The target is phosphoribosylformylglycinamidine synthase subunit PurQ from *Mycobacterium leprae*.

Target sequence: MNARIGVITFPGTLDDVDAARAARHVGAEAVSLWHADADLKGVDAVVVPGGFSYGDYLRAGAIARLSPIMTEVVDAVQRGMPVLGICNGFQVLCEAGLLPGALIRNVGLHFICRDVWLRVISTSTAWTSRFEPETDLLVSLKSGEGRYVASENVLDELDGEGRVVFRYHDNINGSLRDIAGISSANGRVVGMMPHPEHAIEVLTGPSDDGLGLFYSALDSVLAS

Starting nanobody sequence: EVQVVESGGGLVQPGGSLRLSCAASGFSFEVTRTTIGWYRQAPGNQHERVAIINYRGSTYYPDSVKGRFTISRDNAKNTGYLQMNSLKSEDTAVYYCATELRTRTFFRSKYWGQGTQVTVSS

Predicted starting complex, target first:
């Protein structure tokens, strides 16, 4: 029985293909989930990809509030569904109320496109159990609204509850406390700004370090 | 059994150079996806990451050493190196090498050496 990983698709989605390829690379079945459908097709986990081709931040809010598929995702999270939001997908999870905080324009007000080093902080999430704490990952950062912000109380809560999942080595977008990714309280929902789905093959990406998230998801599916 | 041994530390004057070596045994850099890191710890301080090199040769340096330190690896000799130039008194620390091995399914193990002392003093 292979794990079935749903990959949400939107009009103009660019990174859904890479997320599907990552899922297949680790031996899962990749299942396309159209944003206008209200059917998760019995998947075991969900990836909300980024890479929207139109006004990214405006579209993320609309997707979170209006897409029928996101209603099903919110319900499934209440039942323990593992969910990963990548780049714009992280923003969608915040807008849907599944993760705290927000993503706003980079501190330099420019689009960033380069490889970045991350440090793994929490390994107790559905998407990070295959890593050791302080593992260094090399992944792609591609965003204009990649700056993570939250109130000091929320930031203290994230730190105190072990919900910061990734930090940048070099904080080039101005994210508070170098946060590159966070989790929900139970660790089943993770949002991150860099692209693990672009780090799955050494010949085509900066590394294959992103596969660790997808292998971790397989373990989480089997444990449920 | 995996082992990691540092060498090349010592006493050097400010502005001088040292080359540290990180010899690994019990696995092969040529057949594993190994990341090599150099870390340092001065008395009273936390560990500071000073250089990383992954299996593809991509590197990271913090601003405190960028331009002065160079990490490299010789996979055939199963050895990593840290070339330290233009040394300053604040570079005085015990330097540790760490190697991180990874299986194809992302089970990871990190192995540390015992450390080598670097002292930069007049």

All structures and effects on binding described here were predicted by computation, and none was measured experimentally.

## Variant 1: N54K/R108H

N54K/R108H is expected to leave affinity about unchanged. In the binder's CDR2, K54 still lay against target W117 and added a salt bridge to target D209. In CDR3, H108 kept target F131 but exchanged T135 for R130 and E132. Binder R33 and Y55 each lost a bond to target D208, perhaps offsetting the gains. The starting design remained the parent.

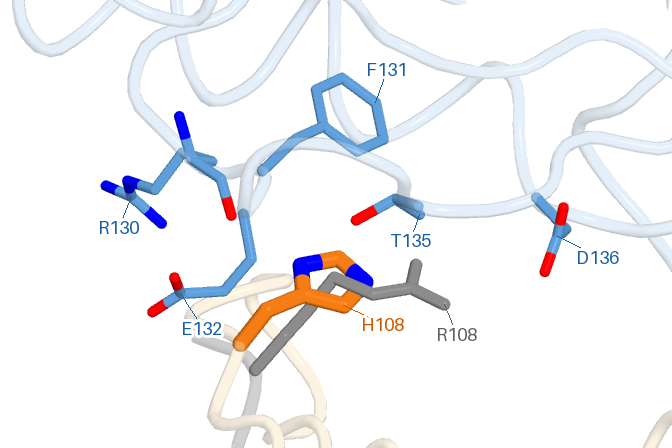
R108H is shown with the old side chain in gray, the new one in orange, and target residues including R130, F131 and E132 in blue. In every panel, a dashed line is a polar contact in that particular model; the text goes by what most predictions agree on, which may be fewer bonds.

## Variant 2: I52H/Y55R

The CDR2 pair I52H/Y55R is expected to hurt badly. In the parent, I52 rested on target W117 and D136, while Y55 touched target V202 and hydrogen-bonded to D208. The variant could not be placed reliably on the target, so damage to this packing was only a possible explanation. Neither mutation was kept.

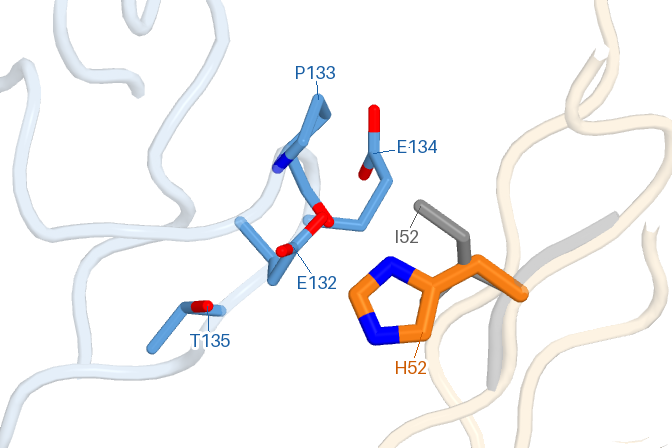
I52H is shown near target E132, P133, E134 and T135, with the old binder laid onto the new pose.

## Variant 3: Y55H/S58W

Y55H/S58W is expected to reduce affinity sharply. It shortened the CDR2 side chain that bonded to target D208 and put a bulky ring where S58 had only grazed target W117 and L138. The modelled complex was too uncertain to show whether lost bonds or crowding mattered, and the parent stayed.

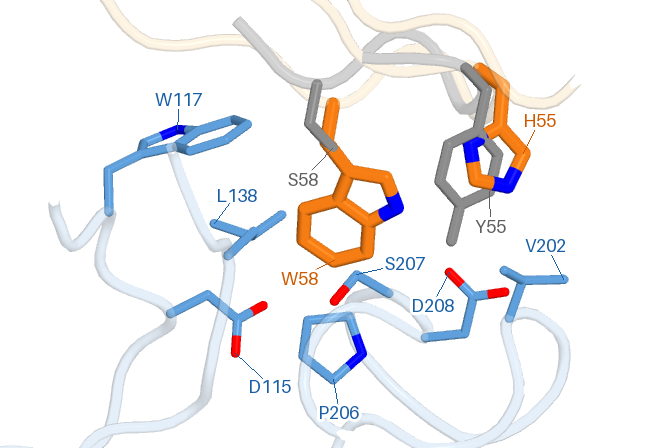
Y55H and S58W appear with target W117, L138, V202 and D208.

## Variant 4: R56W/R102N

Together, R56W/R102N are expected to hurt binding severely. R56 in CDR2 had bonded to the target backbone at V202 and G205, and R102 in CDR3 had formed a salt bridge with target D208. Removing two positive charges near an acidic loop may have been costly, but no dependable binding geometry emerged to confirm it. The pair was dropped.

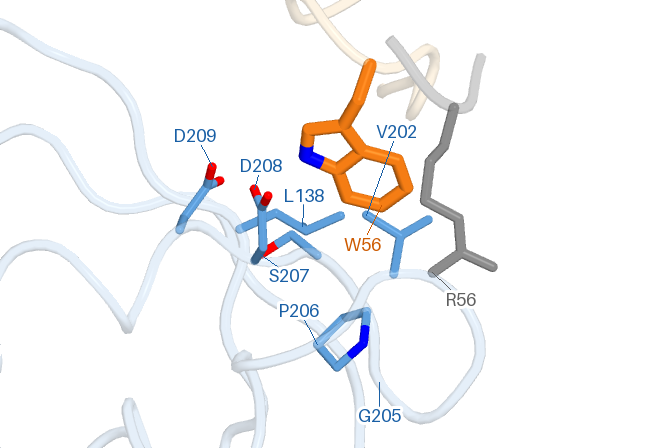
R56W is shown beside target V202 and the stretch from G205 to D209.

## Variant 5: Y60L/R108W

Y60L/R108W is expected neither to help nor to hurt appreciably. Like the tyrosine, L60 in CDR2 covered target W117 and H169. W108 spread over a wider target patch than the arginine had, reaching D209, L211 and G212. However, framework R49 lost its salt bridge to target E134, and binder T59 its backbone bond to target W117. The parent was retained.

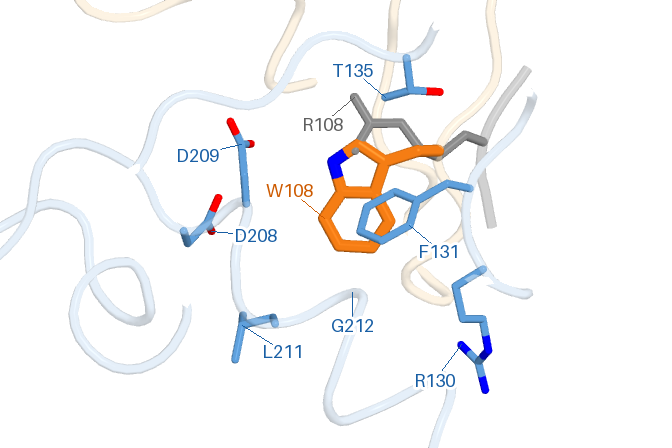
R108W appears among target R130, F131, T135, D209 and L211.

## Variant 6: R56F/F106R

Affinity is expected to be reduced by R56F/F106R. F56 still touched target V202 but lacked arginine's hydrogen bonds. In CDR3, F106 had nestled among target F131, L211, Y215 and their neighbors, whereas R106 reached only E132 and the F131 backbone. A charged side chain probably suited that largely hydrophobic patch poorly. Both mutations were discarded.

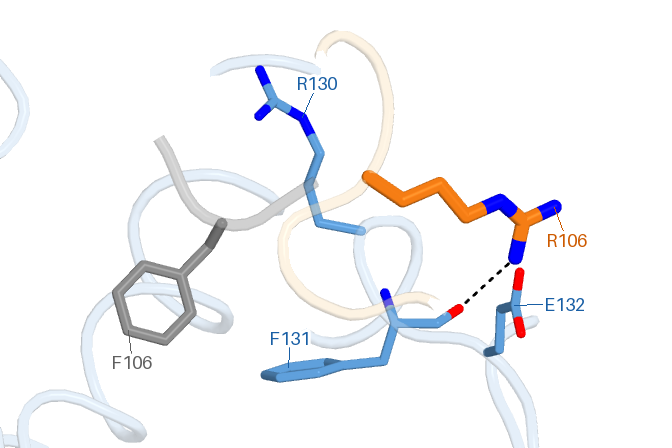
F106R is shown with target R130, F131 and E132, with the old binder superimposed on the new pose.

## Variant 7: R102H/T105V

The CDR3 mutations R102H/T105V are expected to hurt. Position 102 traded its salt bridge with target D208 for a hydrogen bond to D209, and binder F106 lost touch with target F131 and D209. Because V105 preserved the backbone bond to target R130, losing the arginine seemed the likelier cause. The parent did not change.

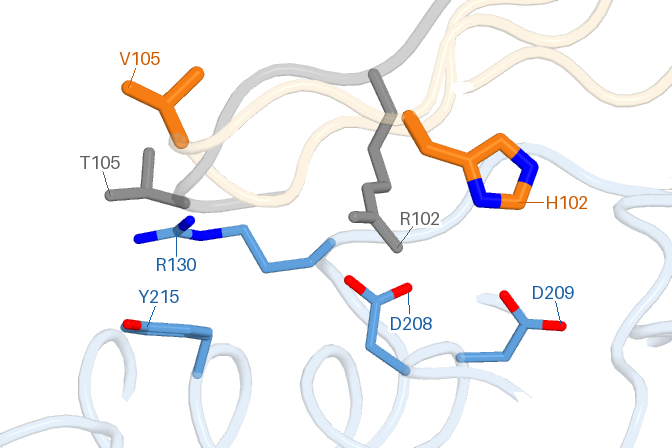
R102H and T105V are drawn with target R130, D208, D209 and Y215.

## Variant 8: T105G/F106Y

T105G/F106Y is expected to enhance affinity slightly, and this variant became the parent. The contacts did not readily explain the gain: both new residues merely brushed target R130, and the broad packing of F106 disappeared. Binder F107 did acquire a backbone hydrogen bond with target R130, so glycine's flexibility may have let CDR3 settle differently.

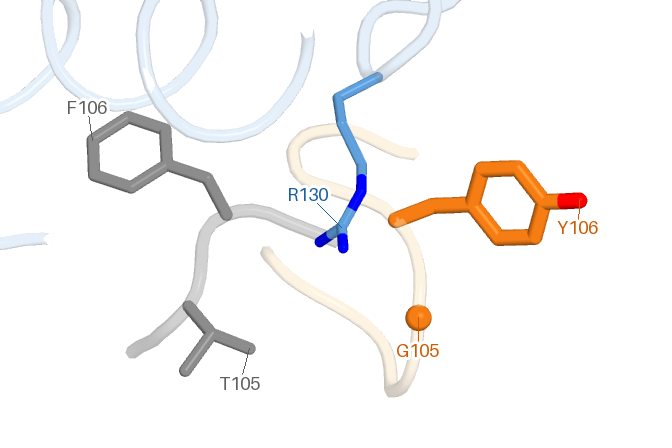
T105G and F106Y appear near target R130, with the old binder overlaid on the new pose.

## Variant 9: Y106E/F107M

Relative to the new parent, Y106E/F107M is expected to reduce affinity. E106 lay against target Y215, while M107 still touched target R130 but lost the backbone bond there and the contact with G212. Removing two rings and adding negative charge near an acidic surface could both have contributed. The variant was set aside.

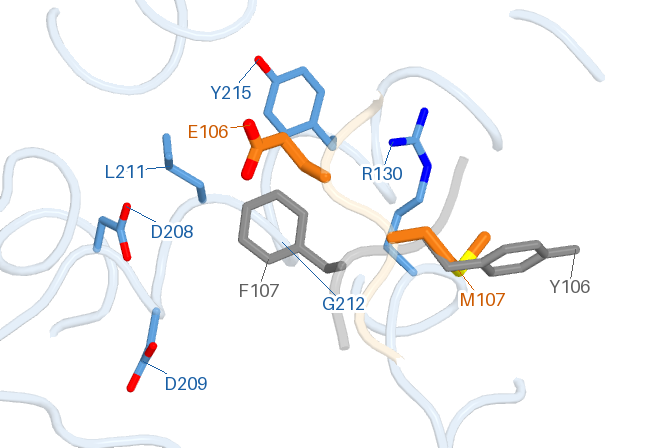
Y106E and F107M are shown with target R130, D208, G212 and Y215.

## Variant 10: R108H/K110Y

Binding is expected to be hurt by R108H/K110Y in CDR3. In this parent, R108 formed a salt bridge with target D209, which gave way to a hydrogen bond from H108 to target E132. Position 110 switched from the target's E134 backbone to D136. Weaker attraction to these acidic residues was a plausible cause, and neither mutation was carried forward.

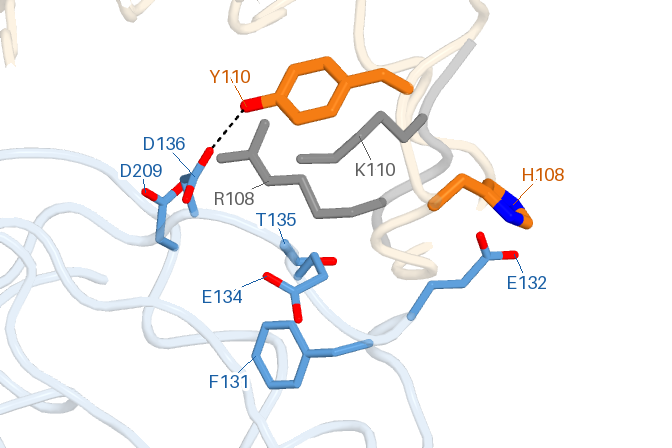
R108H and K110Y are drawn beside target E132, E134, D136 and D209.

## Variant 11: E100Q/F107Y

E100Q/F107Y is expected to help a little. In CDR3, Q100 kept the hydrogen bond to the backbone of target D136 while removing a negative charge beside that aspartate. Y107 hydrogen-bonded to target D209 and settled against F131 and T135. Either change could have supplied the gain, and both passed into the next parent.

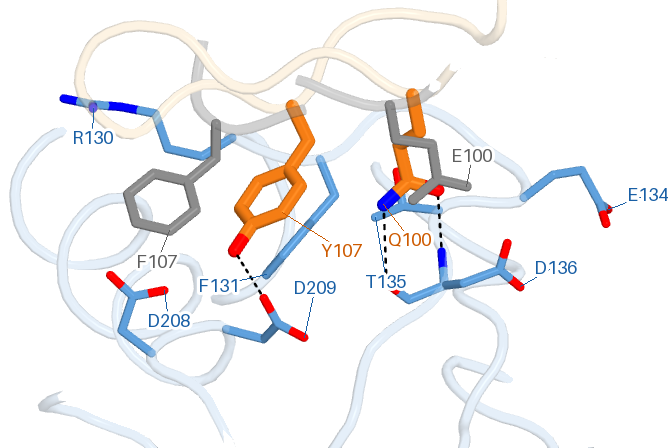
E100Q and F107Y appear with target F131, T135, D136 and D209.

## Variant 12: Y55K/Y60L

Y55K/Y60L is expected to reduce affinity greatly, so the parent stood. Y55 had engaged target V202 and D208, but K55 found no lasting partner. L60 kept target W117 and shifted from H169 to D170. Since Y60L had been tolerated in variant 5, suspicion fell mainly on the loss of Y55.

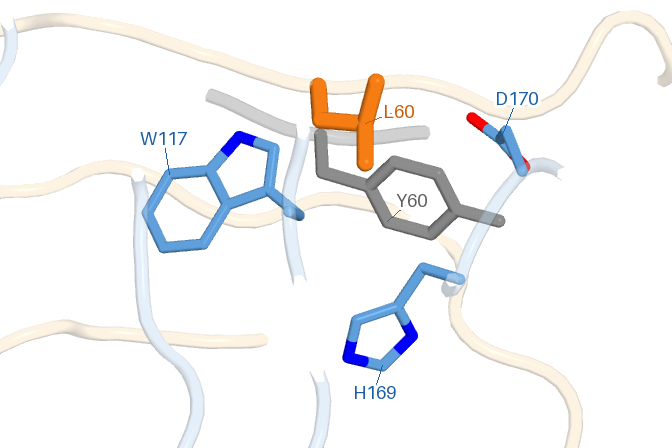
Y60L is shown against target W117, H169 and D170.

## Variant 13: R56L/R108Y

R56L/R108Y is expected to enhance affinity greatly, and both mutations were adopted. L56 kept the contact with target V202 without arginine's hydrogen bonds. Whereas R108 had only skimmed target E132 in this parent, Y108 lay across target F131, T135 and L137 and bonded to D209 and the R130 backbone.

Binder Y107 gave up its own bond to target R130, while binder Y106 gained one to target D208. Tyrosine's ring and hydroxyl plausibly suited the mixed hydrophobic and acidic site, although neither mutation was tested alone.

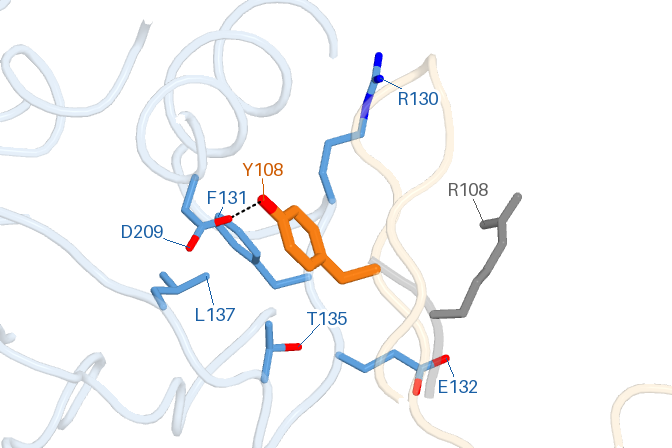
R108Y is drawn among target R130, F131, T135, L137 and D209.

## Variant 14: Y106G/Y107L

The Y106G/Y107L pair is expected to hurt. Y106 had bonded to target D208 and rested on L211 and Y215, contacts that glycine had no side chain to replace. L107 still touched target R130, but binder Y108 lost target T135 and L137, suggesting that the neighboring rings had helped position it. The parent was kept.

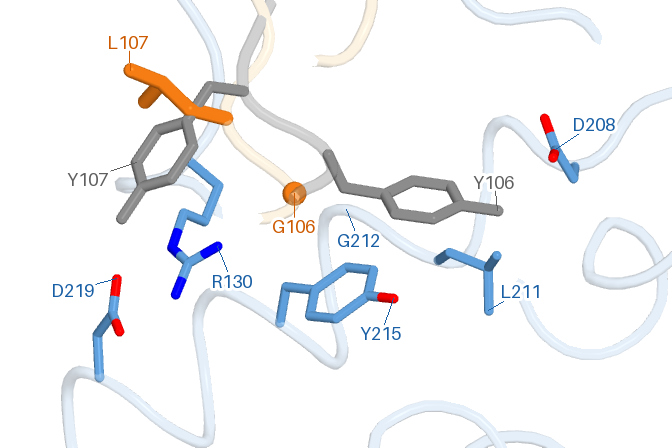
Y106G and Y107L appear with target R130, D208, L211 and Y215.

## What the predictions favored

Variant 13 was the best design overall. Its accumulated mutations, R56L/E100Q/T105G/F106Y/F107Y/R108Y, are expected to enhance affinity greatly over the start, and its interface was modelled with confidence.

Final nanobody sequence: EVQVVESGGGLVQPGGSLRLSCAASGFSFEVTRTTIGWYRQAPGNQHERVAIINYLGSTYYPDSVKGRFTISRDNAKNTGYLQMNSLKSEDTAVYYCATQLRTRGYYYSKYWGQGTQVTVSS

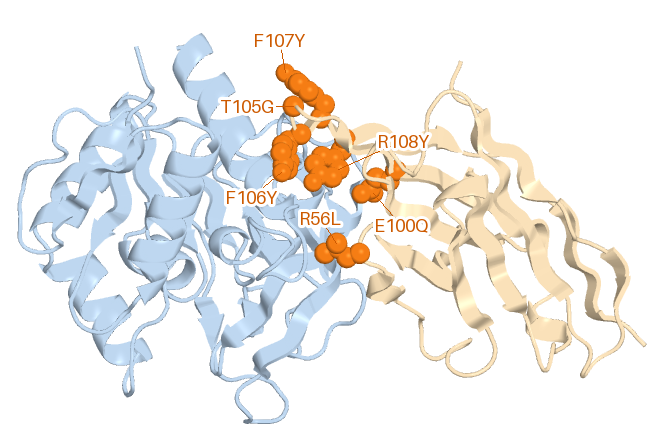
The final complex is shown with the target in pale blue, the binder in pale orange and the mutated side chains as orange spheres.

The predictions favored an aromatic CDR3 that could also form hydrogen bonds. Following G105, binder Y106 covered target L211 and Y215, Y107 met target R130, and Y108 covered target F131, T135 and L137. The acidic surface was matched by binder R33 and R102 at target D208, and by binder R49, K110 and neutral Q100 at target D136. In CDR2, the favored arrangement had I52, N54 and Y60 around target W117, Y55 bonded to target D208 and D209, and hydrophobic L56 on target V202.

The predictions argued most consistently against replacing binder Y55, as every variant that did so fared far worse. They also disfavored removing R102 or putting a charged residue or glycine at binder position 106. Because mutations always came in pairs, these preferences for individual positions remain inferences.